# Designing an antibody Fv against a DUF3850 domain

The target was a DUF3850 domain-containing protein from Alphaproteobacteria.

Target sequence: MASQTHRLKPSPTYFRAIQSGEKTFEVRRDDRGFQKGDLLHLVEYDPAIIAALALTGRSITKRISYVLTGGQLGIESGYVVLGLVDPDATQGVP

Starting Fv, with heavy chain (HC) and light chain (LC) each numbered sequentially: VH: EVQLVESGGGVVQPGGSLRLSCVASGFTYDYNGNNWVRQAPGKGLEWVAFVSDGGKKKYYAESVRGRFTISRDDSKNTVFLQMDSLRPEDTAIYYCAKVEIEENGGHIDEVEIHWGQGTLVTVSS VL: QSALTQPASVSGSPGQSITISCTGTTSDSEKYQIGSWYQQHPGKAPKAIIFDVDELQSGISNRFSGSKFGNTASLTISGLQAEDEADYYCAATTNNNKFLFGGGTKVTVL

The two are predicted to dock like this:
Amino acid sequence: MASQTHRLKPSPTYFRAIQSGEKTFEVRRDDRGFQKGDLLHLVEYDPAIIAALALTGRSITKRISYVLTGGQLGIESGYVVLGLVDPDATQGVP
Amino acid sequence: EVQLVESGGGVVQPGGSLRLSCVASGFTYDYNGNNWVRQAPGKGLEWVAFVSDGGKKKYYAESVRGRFTISRDDSKNTVFLQMDSLRPEDTAIYYCAKVEIEENGGHIDEVEIHWGQGTLVTVSS
Amino acid sequence: QSALTQPASVSGSPGQSITISCTGTTSDSEKYQIGSWYQQHPGKAPKAIIFDVDELQSGISNRFSGSKFGNTASLTISGLQAEDEADYYCAATTNNNKFLFGGGTKVTVL
Repeated sequence: MASQTHRLKPSPTYFRAIQSGEKTFEVRRDDRGFQKGDLLHLVEYDPAIIAALALTGRSITKRISYVLTGGQLGIESGYVVLGLVDPDATQGVP
Repeated sequence: EVQLVESGGGVVQPGGSLRLSCVASGFTYDYNGNNWVRQAPGKGLEWVAFVSDGGKKKYYAESVRGRFTISRDDSKNTVFLQMDSLRPEDTAIYYCAKVEIEENGGHIDEVEIHWGQGTLVTVSS
Repeated sequence: QSALTQPASVSGSPGQSITISCTGTTSDSEKYQIGSWYQQHPGKAPKAIIFDVDELQSGISNRFSGSKFGNTASLTISGLQAEDEADYYCAATTNNNKFLFGGGTKVTVL
């Protein structure tokens, strides 16, 4: 029904790789109940934190195009692999 | 459980010195920032100093710059505040505050901010 | 001018919602990333409530919420309860990697 937006906080290295299109996936513990069609709002953080995380001012949004549930293919149970596309890339034929 | 225990407070005359310690235990995540924050009697919170994990970035409030030095000893999970040239306006409860960061898949996932119970510094003649 | 400004006090009755504002300067020489909120009961250490504008700390009731518009962050407490009576401080990171607290707001539950 309604897609959810999940806010994630990548380091500069991961942020740049996602922004450039080199990194089209995420591998992580499934802590959010990620589903195909959900959005990821990726807000870049500099982990050299003082009292609060420092925003770099850059963000991007991606859509989850595929969810591979862990417990298979060498992916540990409780983890997921998320395929990422641009937010409108999966507009399909009705 | 995360615990922060401050020590080293006491009564000292103006111009004197004290060294505060903050011992941390129970931290299991990366990227822990270490702060000293003080509160004068009946007043609000004032940030004093910061030291990064990995150790070389240090920042100070203008009110203490040149008089206070923050440092850490990673082998003892301890952060220090060396306070020199103390003034009556430095009278306060000094809190240690530490940022605990959990990562998931290379992203910052959860941030927990922990406070100790404080140690009292009184500067008076 | 470069301080974070909070009202000195805010009051409300049980069950009501209250909002505490925290405004940084608009000076071109400093920009504030106002994003965290701390609660302090009398005689106790501060406790973090909100991190990064609107993210609740672990174990904090969802009656607390945060928001930001322009250079003003807000903490809202809905369903006000007696235990919410405390001092509340906003905090910000400056462009010079320094940390600042607002002057504090005393919340009174009538």

All structures and binding effects described here were predicted, and none was measured.

## CDR-H3 and the target strands

The first design applied HC I108Y + LC N97K to the starting Fv, the initial reference. HC Ile108 had made a backbone hydrogen bond with target Lys9 and rested against Tyr45 and Pro47, while LC Asn97 grazed target Ile50. The modelled interface improved, and this design became the reference. HC Tyr108 kept those contacts and added target Ser11, whereas LC Lys97 only brushed target Ile49 and Ile50. The larger ring may have covered more surface, but neither mutation was tested alone.

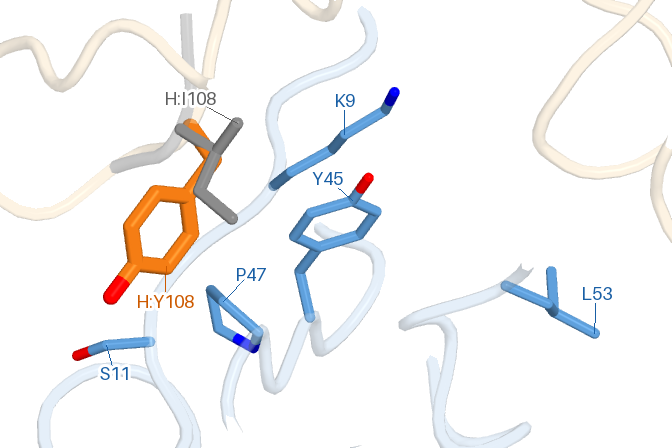
HC I108Y with target Lys9, Ser11, Tyr45, Pro47 and Leu53, showing the old side chain in gray, the new in orange and target residues in blue. Here and below, any dashes link polar atoms that lie close in one sampled model; the description keeps to bonds found in a majority of the models.

HC G106T replaced a glycine whose backbone had hydrogen-bonded to that of target Ser11. It was predicted to be helpful and joined the reference. HC Thr106 paired with the backbone of target Val27, hydrogen-bonded to Glu26 and touched Tyr14, while HC His107 gained contact with target Arg28. Exchanging flexible glycine for threonine, which favors extended backbones, probably settled the loop along the target strand.

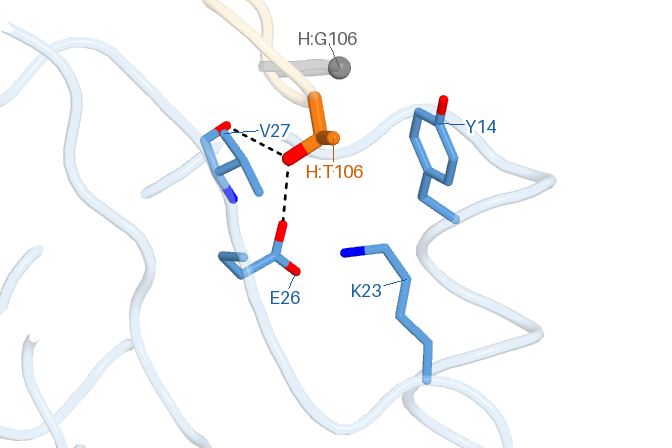
HC G106T with target Tyr14, Lys23, Glu26 and Val27.

## CDR-L1, CDR-H3 and the target loops

In LC Q33I + N96G, the original glutamine had lain against target Leu53 and the asparagine had no steady partner. The pair came out behind in the prediction and was dropped. LC Ile33 shifted to target Leu55 and Thr56, and LC Gly96 skimmed Ile49. Elsewhere, HC His107 lost target Arg28 and LC Ser36 lost target Ala52, which may have outweighed the new contacts.

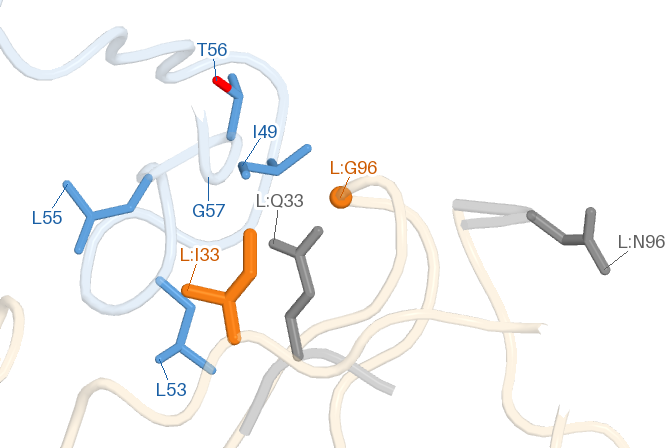
LC Q33I + N96G with target Ile49, Leu53, Leu55, Thr56 and Gly57.

HC V99E + H107S changed a valine that just reached target Ala51 and a histidine that touched Leu8, Lys9 and Pro10 and hydrogen-bonded to Glu26 and Arg28. By the model, this design was less likely to bind, so the reference stood. HC Glu99 met target Ile50 and bonded to the Ala51 backbone, but HC Ser107 retained only target Lys9. Serine was probably too small to replace the ring, although the glutamate may have contributed.

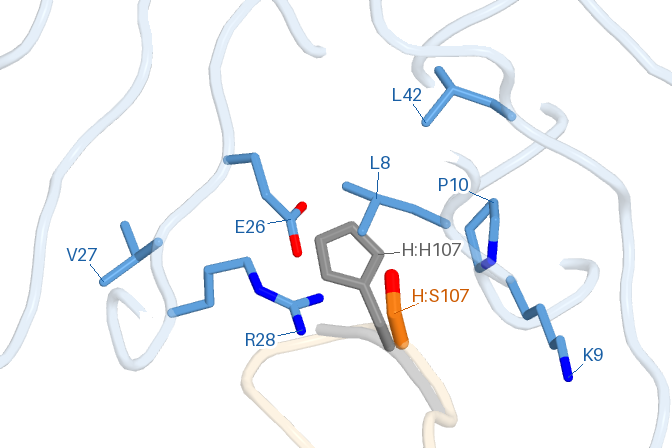
HC H107S with target Leu8, Lys9, Pro10, Glu26, Val27, Arg28 and Leu42.

Next came HC E110Y + LC Q33I, combining a glutamate without steady target contact and the glutamine beside target Leu53. The modelled interface deteriorated, and neither was kept. HC Tyr110 found no partner, and LC Ile33 again moved to target Leu55 and Thr56. LC Ser36 and Asp52 lost their holds on target Ala52 and the Ala54 backbone, suggesting a poorer fit around that loop.

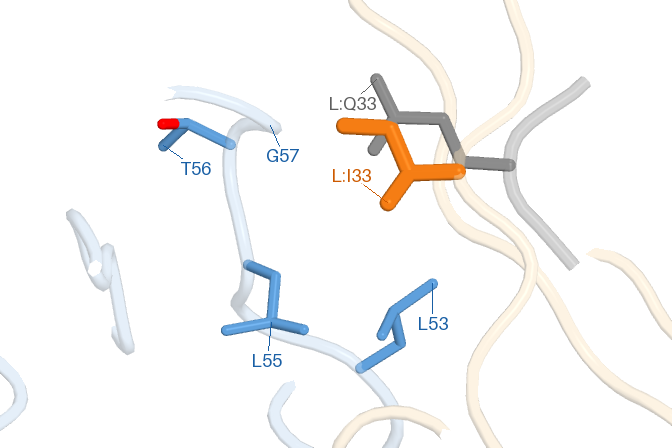
LC Q33I with target Leu53, Leu55, Thr56 and Gly57.

HC T106D + V111K altered the threonine that engaged target Tyr14, Glu26 and Val27, and a valine at the fringe of Tyr45. The pair was predicted to be harmless but offered no gain, leaving the reference unchanged. HC Asp106 kept the Val27 backbone bonds and formed a salt bridge with target Lys23, though it sat near the like-charged Glu26. HC Lys111 bonded to the target Ala51 backbone, while LC Phe51 lost target Ala52 and Leu53. Gains and costs may have cancelled.

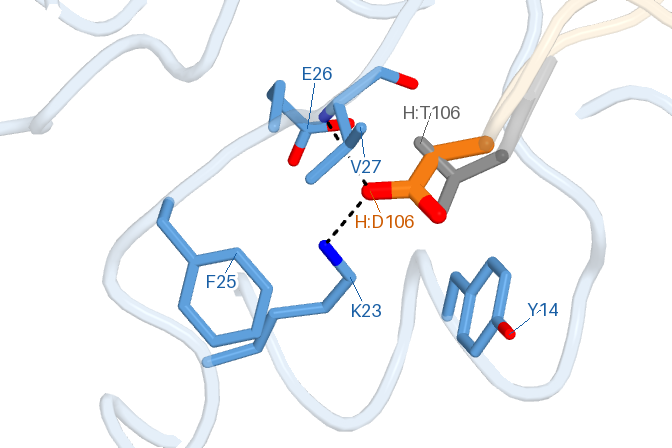
HC T106D with target Tyr14, Lys23, Phe25, Glu26 and Val27.

## The light chain around target Ala52

Before HC I101L + LC F99Y, the isoleucine had rested on target Tyr45 and Pro47, and the phenylalanine on Ala51 and Ala52. The mutations were expected to hurt and were discarded. HC Leu101 kept the same partners, but LC Tyr99 left the alanines for target Ile50. Its added hydroxyl may have suited that nonpolar spot poorly, though the leucine could share the blame.

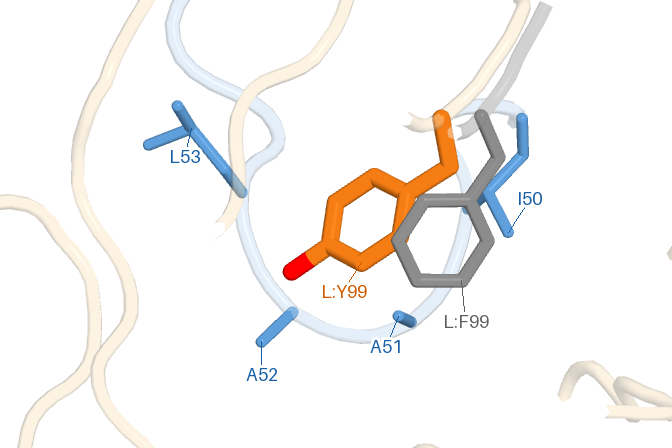
LC F99Y with target Ile50, Ala51, Ala52 and Leu53.

LC Q33I was then made alone, replacing the glutamine against target Leu53. It came out behind in the prediction and was not retained. The isoleucine touched target Leu53, Leu55 and Thr56, yet LC Ser36 and Phe51 both lost target Ala52. All designs carrying this mutation lost the Ser36 contact, so its branched side chain may have unsettled neighboring packing despite reaching more surface itself.

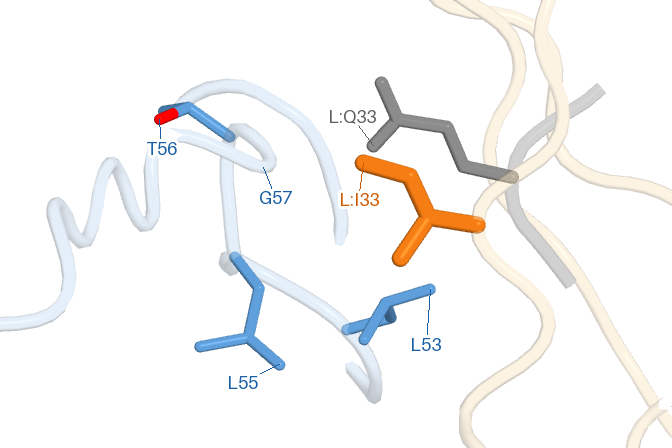
LC Q33I with target Leu53, Leu55, Thr56 and Gly57.

## The heavy chain around target Glu26 and Arg28

HC Y59F + H107K changed a tyrosine that grazed target Ile49 and the histidine spanning Leu8, Lys9, Pro10, Glu26 and Arg28. The modelled interface deteriorated sharply, and the reference stayed. HC Phe59 settled against target Ile49. HC Lys107 formed a salt bridge with target Glu26 and kept Lys9, but lost the other partners. Like serine, lysine apparently could not reproduce the ring's broad contact, and its charge may have been unwelcome near target Lys9 and Arg28. Neither substitution at HC 107 was isolated, however.

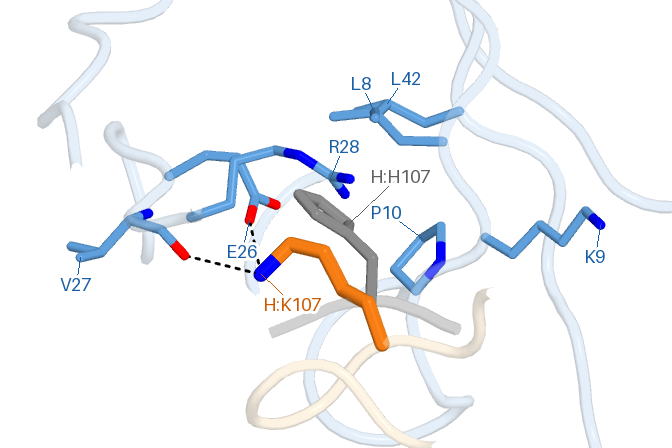
HC H107K with target Leu8, Lys9, Pro10, Glu26, Val27, Arg28 and Leu42.

In HC N104Q + LC K97L, the asparagine had lain against target Arg28 and Arg29, hydrogen-bonding to the Arg29 backbone and Asp31, and the lysine had touched Ile49. The pair was predicted to be harmful and was left out. LC Leu97 still touched target Ile49. HC Gln104 exchanged the Asp31 bond for one to target Arg28, which HC His107 lost. The longer amide may have competed with the histidine for that arginine.

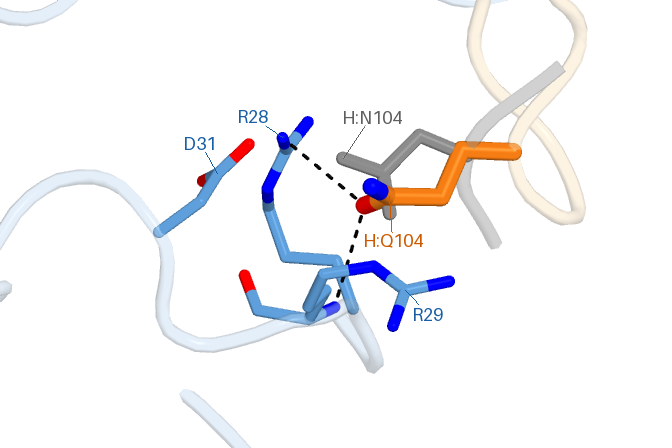
HC N104Q with target Arg28, Arg29 and Asp31.

HC Y31N + N104D changed the same asparagine and a tyrosine that covered target Pro47 and Ala48 and bonded to the Pro47 backbone. This design was much less likely to bind, by the model, and was dropped. HC Asn31 made no steady contact. HC Asp104 gained salt bridges to target Arg28 and Arg29 but lay close to the negative Asp31. The lost aromatic contact, charge repulsion or both could have been responsible.

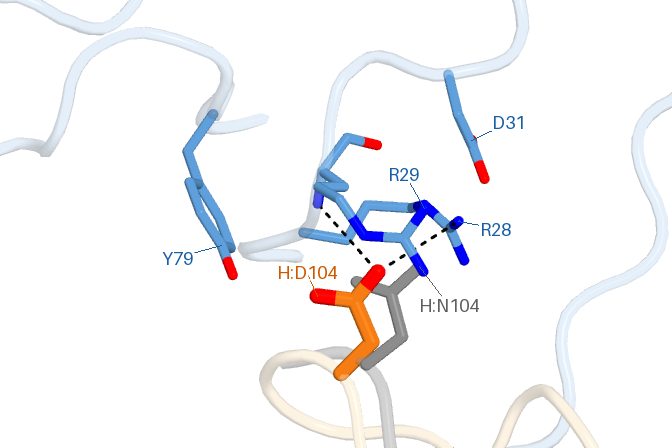
HC N104D with target Arg28, Arg29, Asp31 and Tyr79.

## The margins of CDR-H3 and the light-chain loops

HC E110Y, on its own, replaced the glutamate that had no steady target partner. It fell far behind in the prediction and was not kept. The tyrosine also lacked a partner, while HC Tyr31 and LC Asp52 lost hydrogen bonds to the target backbone. An indirect effect on loop shape was possible, but the contacts did not explain so large a drop, or the milder one alongside LC Q33I.

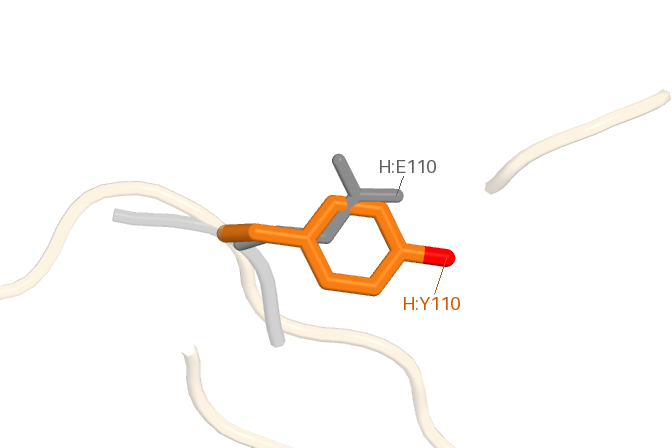
HC E110Y, with no target residue near enough to be drawn.

LC A91D replaced an alanine in faint contact with target Ala52. The mutation was expected to hurt, so the alanine stayed. LC Asp91 had no steady partner, and LC Ser36 and Phe51 lost target Ala52. An unpaired charge beside a nonpolar patch was probably costly, since it would have to shed water without compensation.

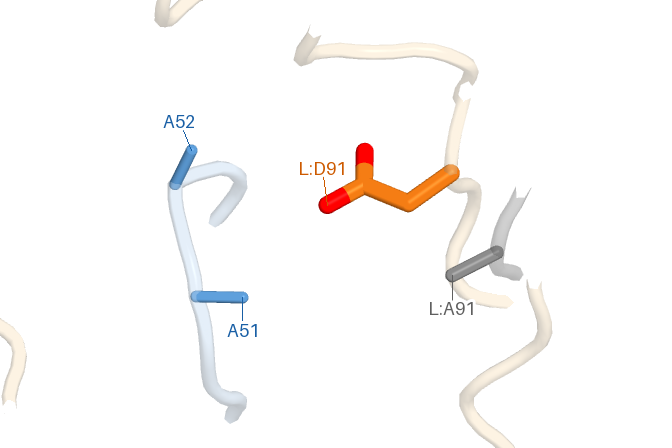
LC A91D with target Ala51 and Ala52.

HC V99I + LC G35P changed a valine that brushed target Ala51 and a glycine that brushed Ala52 and Leu53. The pair was predicted to be very harmful and was discarded. HC Ile99 met target Ala52 and LC Pro35 only skimmed Leu53, while LC Gln33, Ser36 and Phe51 lost contacts with those same target residues. Proline may have distorted CDR-L1, or isoleucine may have crowded the site.

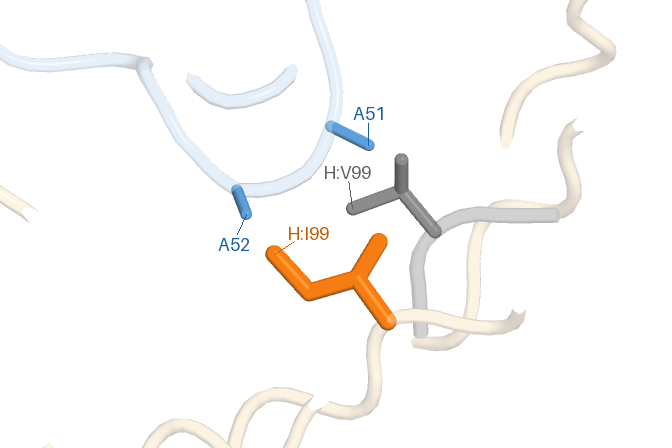
HC V99I with target Ala51 and Ala52.

In HC T106E + LC T93N, the HC threonine had engaged target Tyr14, Glu26 and Val27, and the LC threonine had touched Ile50. The modelled interface improved, and both mutations entered the reference. HC Glu106 preserved the Val27 backbone bonds and formed a salt bridge with target Lys23, despite nearby Glu26. LC Asn93 lay against target Ala52 and Leu53 and hydrogen-bonded to their backbones. Aspartate at HC 106 had made the same bridge in a design with no net gain, so glutamate's longer reach, the asparagine or both may have made the difference.

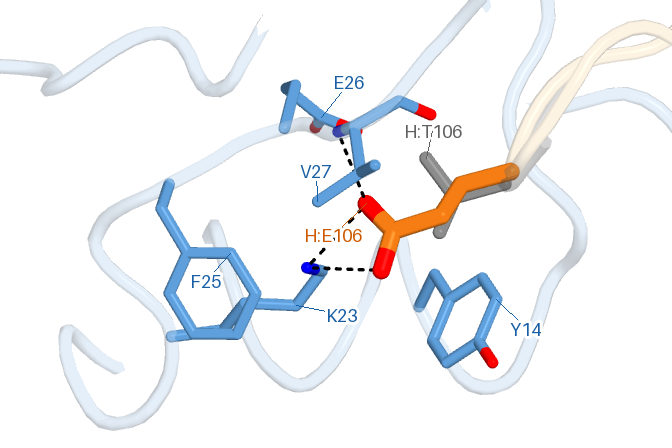
HC T106E with target Tyr14, Lys23, Phe25, Glu26 and Val27.

## The whole interface

That design was the best overall, carrying HC G106E + I108Y and LC T93N + N97K relative to the start. It came out far ahead of the starting Fv in the prediction, with a confidently modelled interface.

Final sequence: VH: EVQLVESGGGVVQPGGSLRLSCVASGFTYDYNGNNWVRQAPGKGLEWVAFVSDGGKKKYYAESVRGRFTISRDDSKNTVFLQMDSLRPEDTAIYYCAKVEIEENGEHYDEVEIHWGQGTLVTVSS VL: QSALTQPASVSGSPGQSITISCTGTTSDSEKYQIGSWYQQHPGKAPKAIIFDVDELQSGISNRFSGSKFGNTASLTISGLQAEDEADYYCAANTNNKKFLFGGGTKVTVL

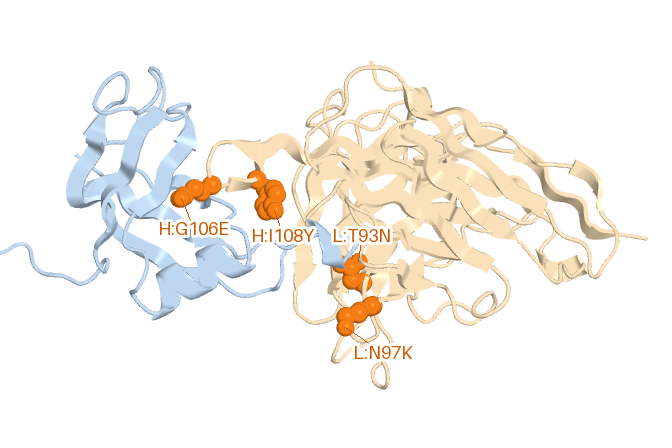
The final complex, with the target in pale blue, the binder in pale orange and side chains that differ from the start as orange spheres.

The predictions favored a CDR-H3 held by backbone bonds from HC 106 to target Val27 and from HC 108 to target Lys9. The preferred designs had threonine or glutamate at HC 106, histidine at HC 107 to span target Glu26 and Arg28, and asparagine at HC 104 beside target Arg29. HC Tyr31, Ile101 and Tyr108 supplied bulky side chains around target Pro47. Acidic HC Asp109, LC Asp52 and LC Glu55 met the target's basic residues among Arg7, Lys9 and Arg28, though these acids were never varied.

Around target Ala51, Ala52 and Leu53, the predictions favored the nonpolar rings of LC Phe51 and Phe99, with neutral polar LC Gln33, Ser36 and Asn93 alongside. They argued against isoleucine at LC 33, aspartate at LC 91 and tyrosine at HC 110, and less certainly, because the mutations came in pairs, against proline at LC 35 or replacing HC His107, Asn104 or Tyr31. New salt bridges or hydrophobic contacts tended not to help in the model when established contacts were lost with them.